The starting design was a nanobody of 114 residues with no settled way of sitting on its target, a zinc-binding dehydrogenase from Gammaproteobacteria (the sequence used may be just one domain of it). Every structure here was computed, and every statement about binding was inferred from those structures, not measured.

Target sequence: AHAVRRAEIKAEQNVLVIGAGPSGLATAAIARAKGAHVVVADIDCQRRQHVVDHLAINVFDPTQEGFIAALSEVFGGELACVVLDATG

Starting nanobody: QVQLVESGGGLVQAGGSLRLSCAASGSSIKYYNAGWYRQAPGKQRELVAAINSEGLTKYADSVKGRFTLSRDNAKNTVYLQMNSLKPEDTAVYYCNVGNYGRYWGQGTQVTVSS

In silico complex, binder last:
Amino acid sequence: AHAVRRAEIKAEQNVLVIGAGPSGLATAAIARAKGAHVVVADIDCQRRQHVVDHLAINVFDPTQEGFIAALSEVFGGELACVVLDATG
Amino acid sequence: QVQLVESGGGLVQAGGSLRLSCAASGSSIKYYNAGWYRQAPGKQRELVAAINSEGLTKYADSVKGRFTLSRDNAKNTVYLQMNSLKPEDTAVYYCNVGNYGRYWGQGTQVTVSS
């Protein structure tokens, strides 16, 4: 919440949250609730499964082939986005 | 830019099976989340099953063990295999694909008689 409020996230913004730990999921959920287009990136498959289970938000392994293409497709062809680092 | 066409709905007796298909056109959906929602008369639309681009899945508790969601990226198509159908599964089923549910199909009716 704090990071989302500080960044002034608004509806229809493209937001990339790095890290799917508790802080990252809270950040992603709040950004989604504000109407942002949210992607979560995490290299840990169990953490990505957790996002799938609880948030229904696009989540990707940032090291896999096609990550940039996937991000672009989620963001409607635009790569400019707000990046919220939730890895600490 | 993505259009979705559902098929495979119909009338089936309890205990039976149906396979729903959601064929996408316009653009590839291989990097999108995809899934199925359903809405019974007088009820809110609810998530049935979702699958992400790497194949990770989530199911509503009411359908776990009976429904299987899969995707075939070469055919740009998402499938919902529905087994052991119950009258409570009666609803209009909607395919949903993309960024926060951006693309929706027209819906296909599934009716399960007792």

Residues are numbered sequentially along each chain, not by an antibody scheme. All substitutions were in the binder. Each variant was built on and compared with the reference, meaning the best design up to that point.

## Variant 1: Y31P

Once Y31P was made in the binder's CDR1 loop, the predicted interaction with the target was undermined. Proline removes an aromatic ring and restricts the backbone, but neither design had a reliable placement, so no contact could account for the loss. The starting design remained the reference.

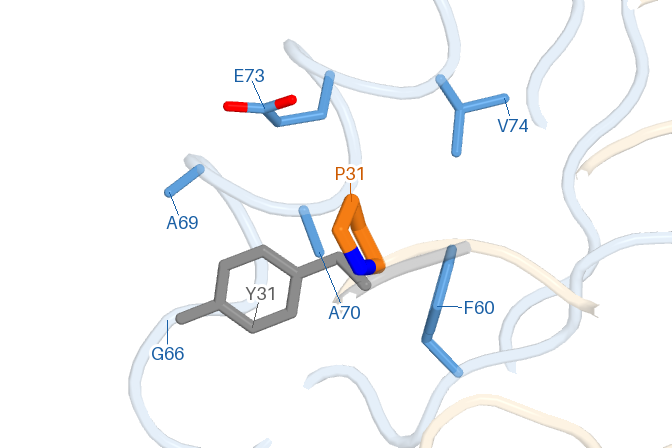
Y31P near target F60, A69, A70 and E73, with the old side chain gray, the new one orange and target residues blue, as in all the close-ups. The close-ups each come from a single predicted structure, whose polar contacts are dashed; a bond that most other predictions lack is treated as absent in the text.

## Variant 2: Y31E

The bottom line on Y31E was poorer predicted binding. It traded the same ring for a negative charge, and the binder again failed to settle, leaving no interface from which to read a cause. Y31 stayed.

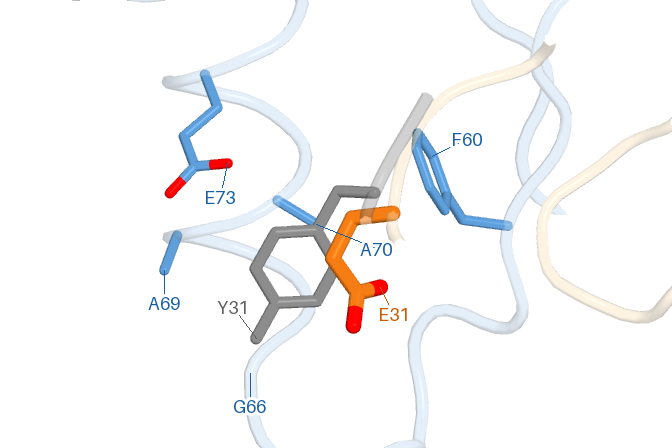
Y31E with target F60, G66, A69, A70 and E73.

## Variant 3: N33L

The N33L change in CDR1 seemed to help predicted binding greatly. The binder now took a definite position, with L33 resting against the target's A56, I57 and N58 loop and its backbone hydrogen-bonded to that N58. Leucine is close to asparagine in size but nonpolar, so it probably suited the alanine and isoleucine there better than an amide did. This variant became the reference.

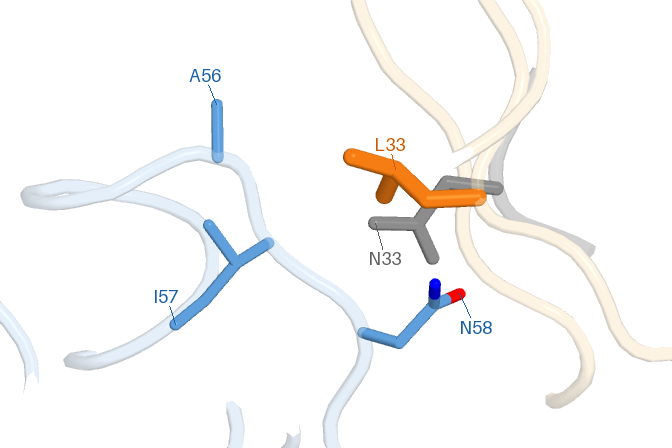
N33L beside target A56, I57 and N58.

## Variant 4: Y100R+G101N

Applied to this binder, the CDR3 pair Y100R+G101N was predicted to be beneficial. Y100 had lain against target R32, which the new arginine only grazed. G101 had made no lasting contact, whereas N101 hydrogen-bonded to the backbone of target R32 and A36 and leaned on target G35. An amide can reach backbone groups that glycine cannot, but this comparison could not divide the credit between the substitutions. Both were carried forward.

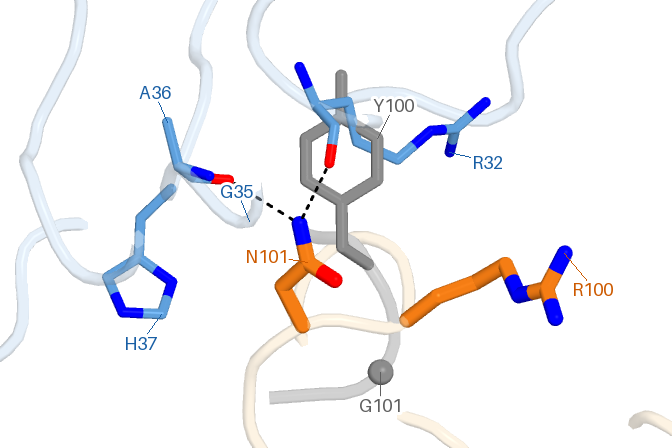
Y100R+G101N with target R32, G35, A36 and H37, the old binder laid onto the new pose.

## Variant 5: Y31F

The predicted binding outcome for Y31F, against the reference, was a wash. Y31 had touched target F60, A69, A70 and E73, with a backbone hydrogen bond to E73. F31 kept only the packing with A70 and E73, and binder N99 lost its hold on target I57 and N58. Apparently neither the hydroxyl nor these contacts were essential. The reference kept Y31.

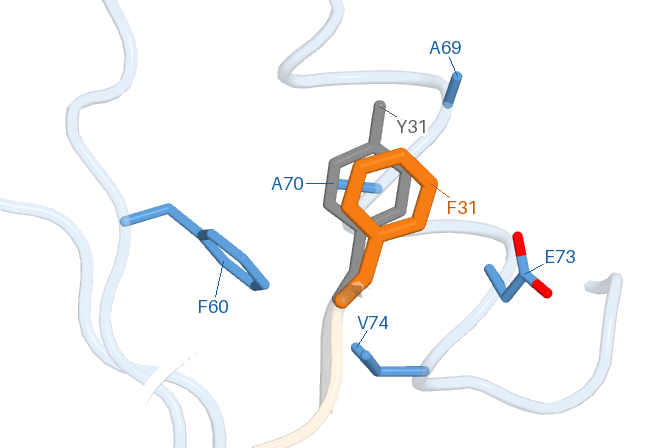
Y31F with target F60, A69, A70, E73 and V74.

## Variant 6: L33Y+A50W

Once L33Y+A50W was made, the modelled interaction was severely undermined. L33 had sat on the target's A56 to N58 stretch, and A50, in CDR2, had just brushed target A56. With both enlarged, the binder could no longer be placed reliably. Crowding of that loop was a plausible cause, though neither substitution could be blamed alone. The pair was dropped.

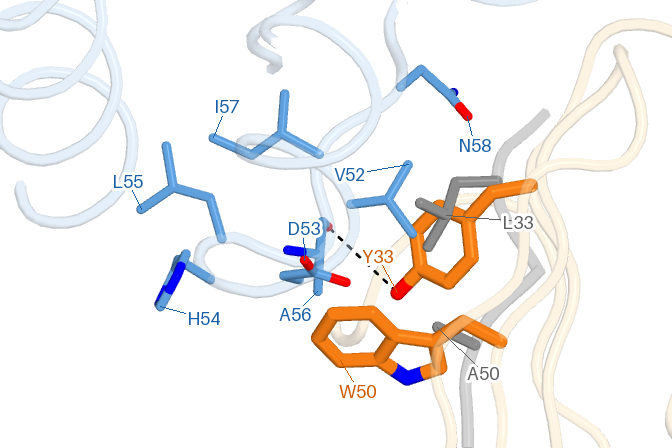
L33Y+A50W with target residues V52 through N58.

## Variant 7: K30N

The bottom line on K30N, in CDR1, was that predicted binding was unaffected. Lysine and asparagine both hydrogen-bonded to target E73 through their own backbone. A contact made by the main chain often survives a change of side chain, which probably explained the tolerance. The reference was unchanged.

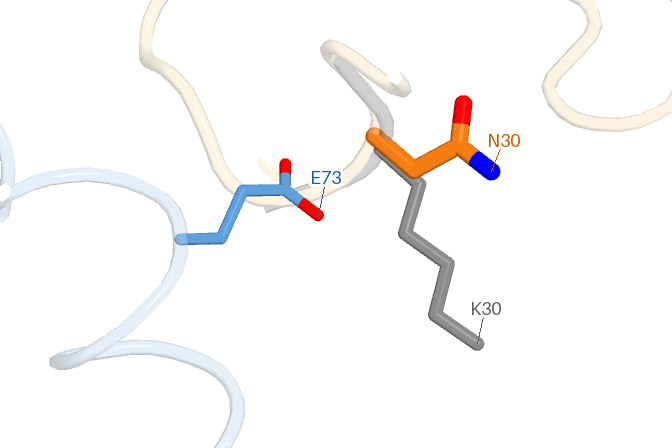
K30N beside target E73.

## Variant 8: L33F

The L33F change seemed to hurt predicted binding badly. F33 kept leucine's contacts with target A56, I57 and N58, including the backbone hydrogen bond. Elsewhere, binder Y31 lost its backbone bond to target E73, and binder N99 lost its bonds to the backbone of target V38 and N58. The larger, rigid ring may have nudged the neighboring loops out of position, even though its own contacts looked intact. L33 stayed.

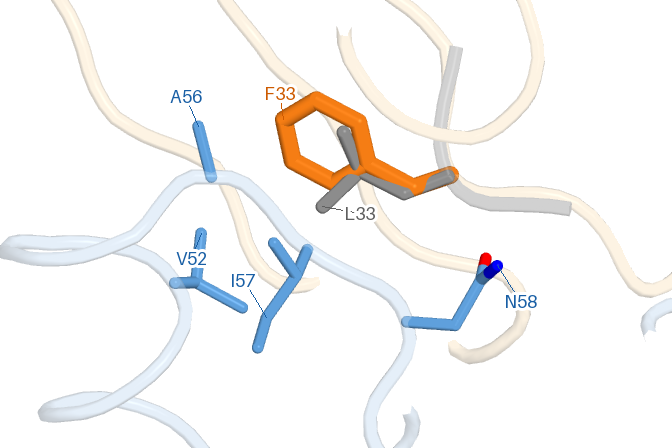
L33F with target V52, A56, I57 and N58.

## Variant 9: Y32R

Applied to this binder, Y32R in CDR1 was predicted to be neutral. Y32 had lain against target E73 and V74 and hydrogen-bonded to the backbone of E73, while the arginine formed a salt bridge with that glutamate. Binder R100 gained contacts with target N14, H37 and F75, but binder L33 and N99 gave up some of theirs around target I57 and N58. The gains and losses may have cancelled, and Y32 was kept.

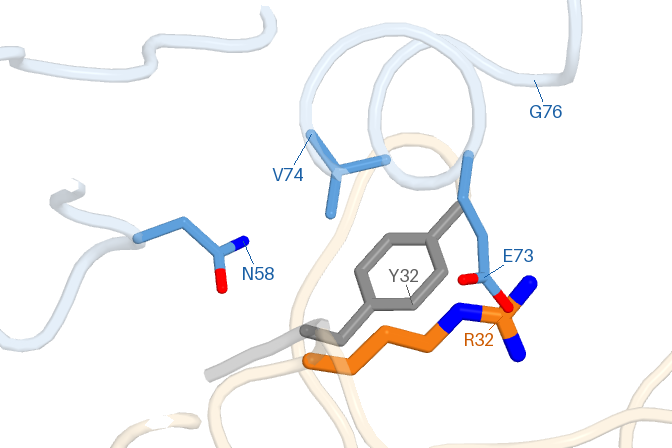
Y32R with target N58, E73, V74 and G76.

## Variant 10: S53N

The predicted binding outcome for S53N, in CDR2, was no real change from the reference. Serine had only skimmed target F60, and the longer asparagine made fuller contact with it. A polar amide probably had little to gain from a nonpolar ring, and the substitution was not adopted.

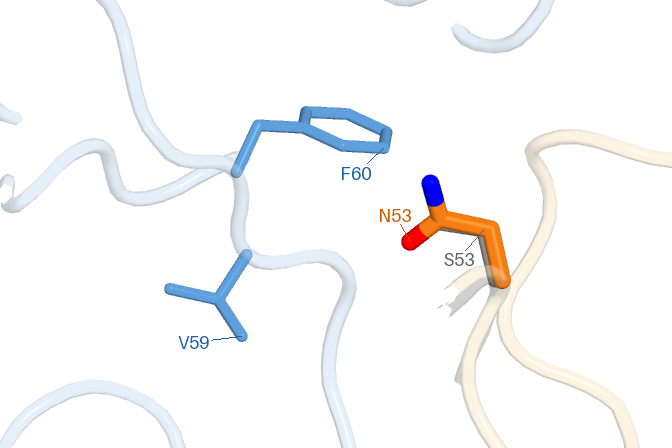
S53N near target V59 and F60.

## Variant 11: Y31I+N99D

Once Y31I+N99D was made, the predicted interaction was greatly weakened. Y31 had covered target F60, A69, A70 and E73. N99, in CDR3, had touched target I57 and N58 and hydrogen-bonded to N58 and to the backbone of target V38 and N58. The variant had no dependable placement. Isoleucine lacks the broad ring, and aspartate replaces a hydrogen-bond donor with a negative charge, so either or both could have been responsible. Neither was kept.

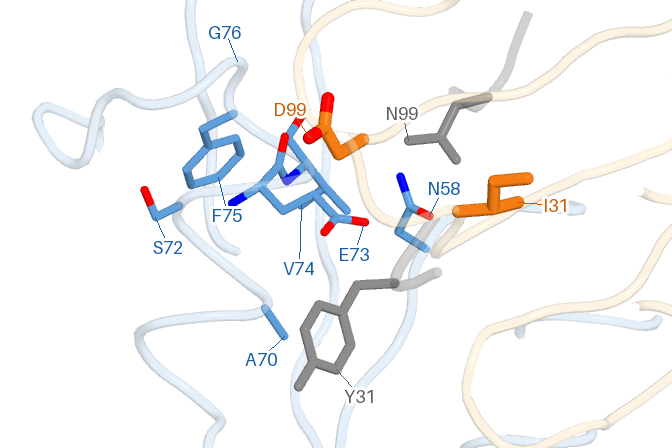
Y31I+N99D with target N58, A70, E73, V74 and F75, the variant laid onto the reference's pose.

## Variant 12: T57Q

The bottom line on T57Q, in CDR2, was essentially unchanged predicted binding. Both residues reached target Q49 through a hydrogen bond from their own backbone. As at binder position 30, the side chain appeared to matter little, and the reference kept T57.

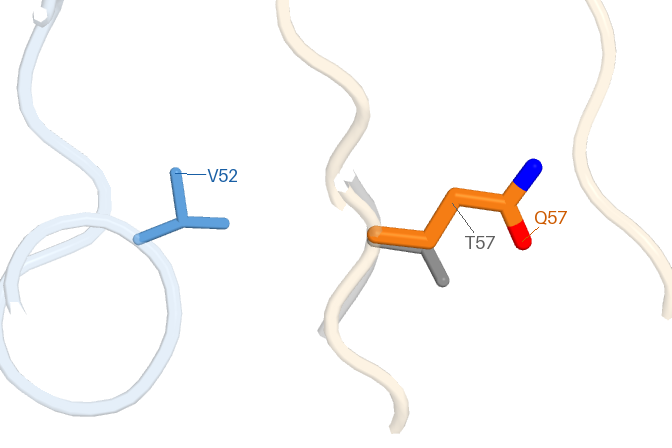
T57Q near target V52.

## Variant 13: L56H

The L56H change in CDR2 seemed to do great harm to predicted binding. Leucine and histidine both lay against R48, Q49 and V52 on a target helix, so the contacts alone did not explain the drop. One inference was that the valine and the nonpolar stems of the arginine and glutamine suited a hydrophobic side chain better than a polar ring. L56 was retained.

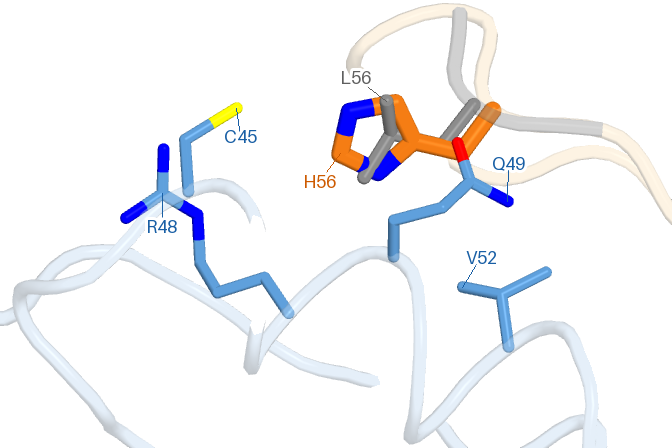
L56H with target C45, R48, Q49 and V52.

## Variant 14: N52S

Applied to this binder, N52S in CDR2 was predicted to be beneficial. N52 had pressed against target V52, while serine made only glancing contact with target V52 and V59, and binder L33 now reached that V52. The smaller residue may have let a nonpolar neighbor replace an amide against the valine. The gain came even though binder Y31 lost target F60 and its backbone bond to target E73, and binder N99 lost a bond to target N58. This became the reference.

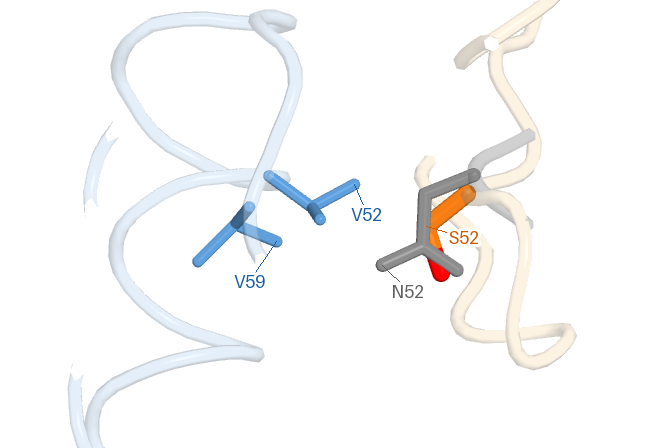
N52S with target V52 and V59.

## Variant 15: E54D

The predicted binding outcome for E54D, relative to the reference, was a loss. Both acids formed a salt bridge from CDR2 to target R48, and binder R102 even gained a hydrogen bond to target H37. The contacts offered no clear cause, although the shorter aspartate may have reached the arginine with poorer geometry. E54 stayed.

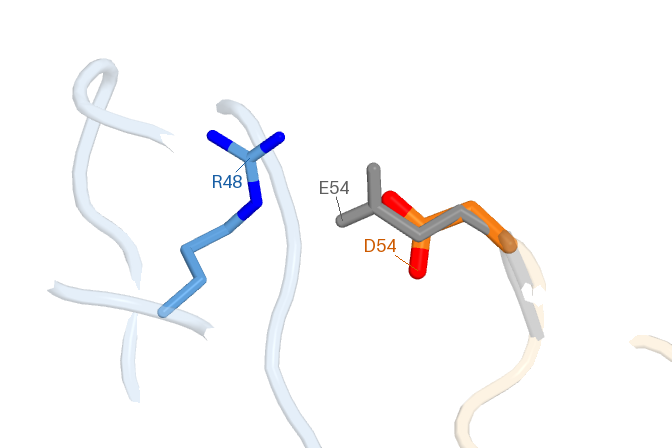
E54D beside target R48.

## Variant 16: R102N

Once R102N was made in CDR3, the predicted interaction was strengthened. R102 had rested on target H37, whereas N102 made no steady contact. Elsewhere, binder Y31 gained contact with target A69, binder Y32 a hydrogen bond to target E73, and binder K58 one to the backbone of target D53, while binder L56 lost target V52. The benefit therefore looked indirect, perhaps because removing a long, charged side chain let the binder settle. R102N joined the reference.

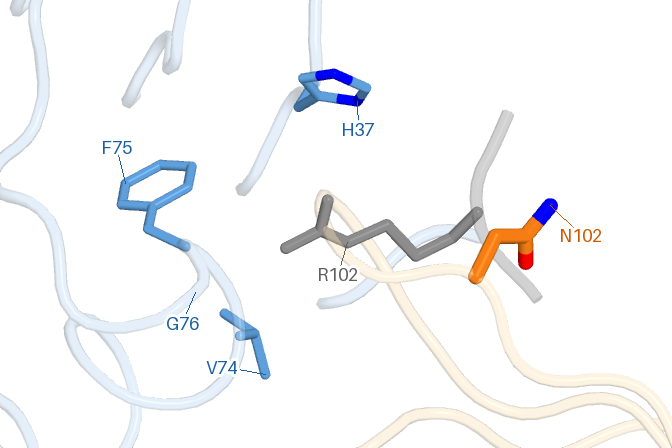
R102N with target H37, V74, F75 and G76.

## Variant 17: L33Y

The bottom line on L33Y alone was poorer predicted binding. Tyrosine kept leucine's contacts with target A56, I57 and N58, and added packing with target V52 and a hydrogen bond to its backbone. Binder L56 regained that valine, while binder Y31 lost target A69. As with phenylalanine, an aromatic ring may have been too bulky here, whatever contacts it added. The reference kept L33.

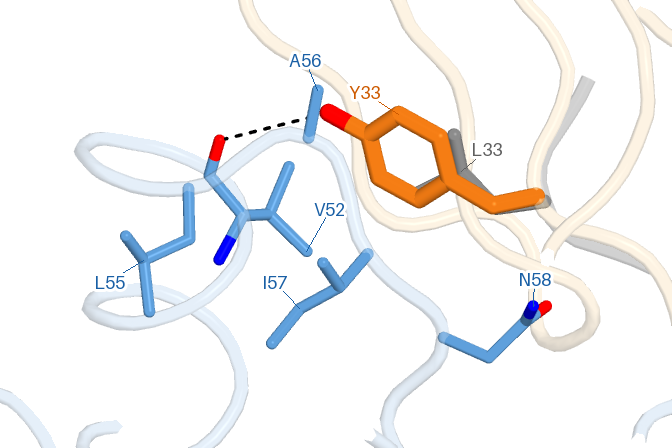
L33Y with target V52, L55, A56, I57 and N58.

## Variant 18: R100Y

The R100Y change, which restored the original CDR3 residue, seemed to hurt predicted binding. By this stage R100 hydrogen-bonded to target N14 and the backbone of target E12, lay along target H37 and F75, and made a backbone-to-backbone bond with target V74. Y100 held none of these. Despite small packing gains elsewhere, binder Y32, G98 and N99 lost contacts with target E73, N58 and V74, respectively. Arginine's reach and hydrogen-bond donors probably anchored this loop, and it was kept.

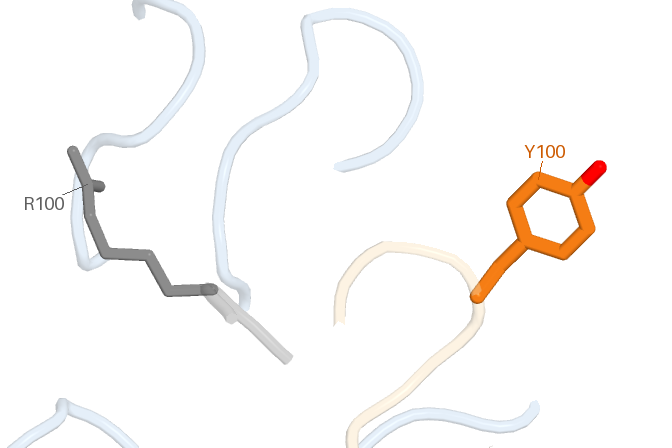
R100Y, the old binder laid onto the new pose, with no target residue close enough to be drawn.

## The final design

The best design was variant 16, carrying N33L+N52S+Y100R+G101N+R102N. It had a confidently modelled interface and was predicted to bind far better than the start.

Final nanobody: QVQLVESGGGLVQAGGSLRLSCAASGSSIKYYLAGWYRQAPGKQRELVAAISSEGLTKYADSVKGRFTLSRDNAKNTVYLQMNSLKPEDTAVYYCNVGNRNNYWGQGTQVTVSS

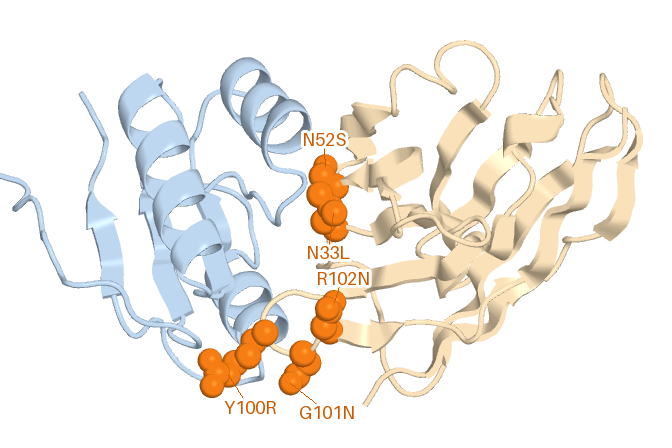
The whole final complex, with the target pale blue, the binder pale orange and the side chains that differ from the start as orange spheres.

## What the target wants

The predictions favored a medium-sized aliphatic residue against the target's A56 to N58 loop. Leucine at binder position 33 outdid asparagine, phenylalanine and tyrosine. On the target helix bearing R48, Q49 and V52, they favored leucine over histidine at binder position 56, glutamate over aspartate at 54 for the salt bridge, and a small serine over asparagine at 52.

Along target A69 to V74, the models supported an aromatic residue at binder position 31, and either tyrosine or arginine at 32 to engage E73. In CDR3, they favored arginine at 100, reaching target E12, N14, H37 and F75, and asparagine over arginine at 102. Binder N99 bonded to the backbone of target V38, but neither it nor N101 was tested alone. Binder positions 30, 53 and 57 tolerated the polar substitutions tried.

The predictions argued against aromatic bulk at binder position 33, a polar ring at 56, a shorter acid at 54, and proline or glutamate at 31, though those last two were tried only before the binder had settled. They also cautioned against judging by contacts alone, since a residue that touched more of this target was not always predicted to bind it better.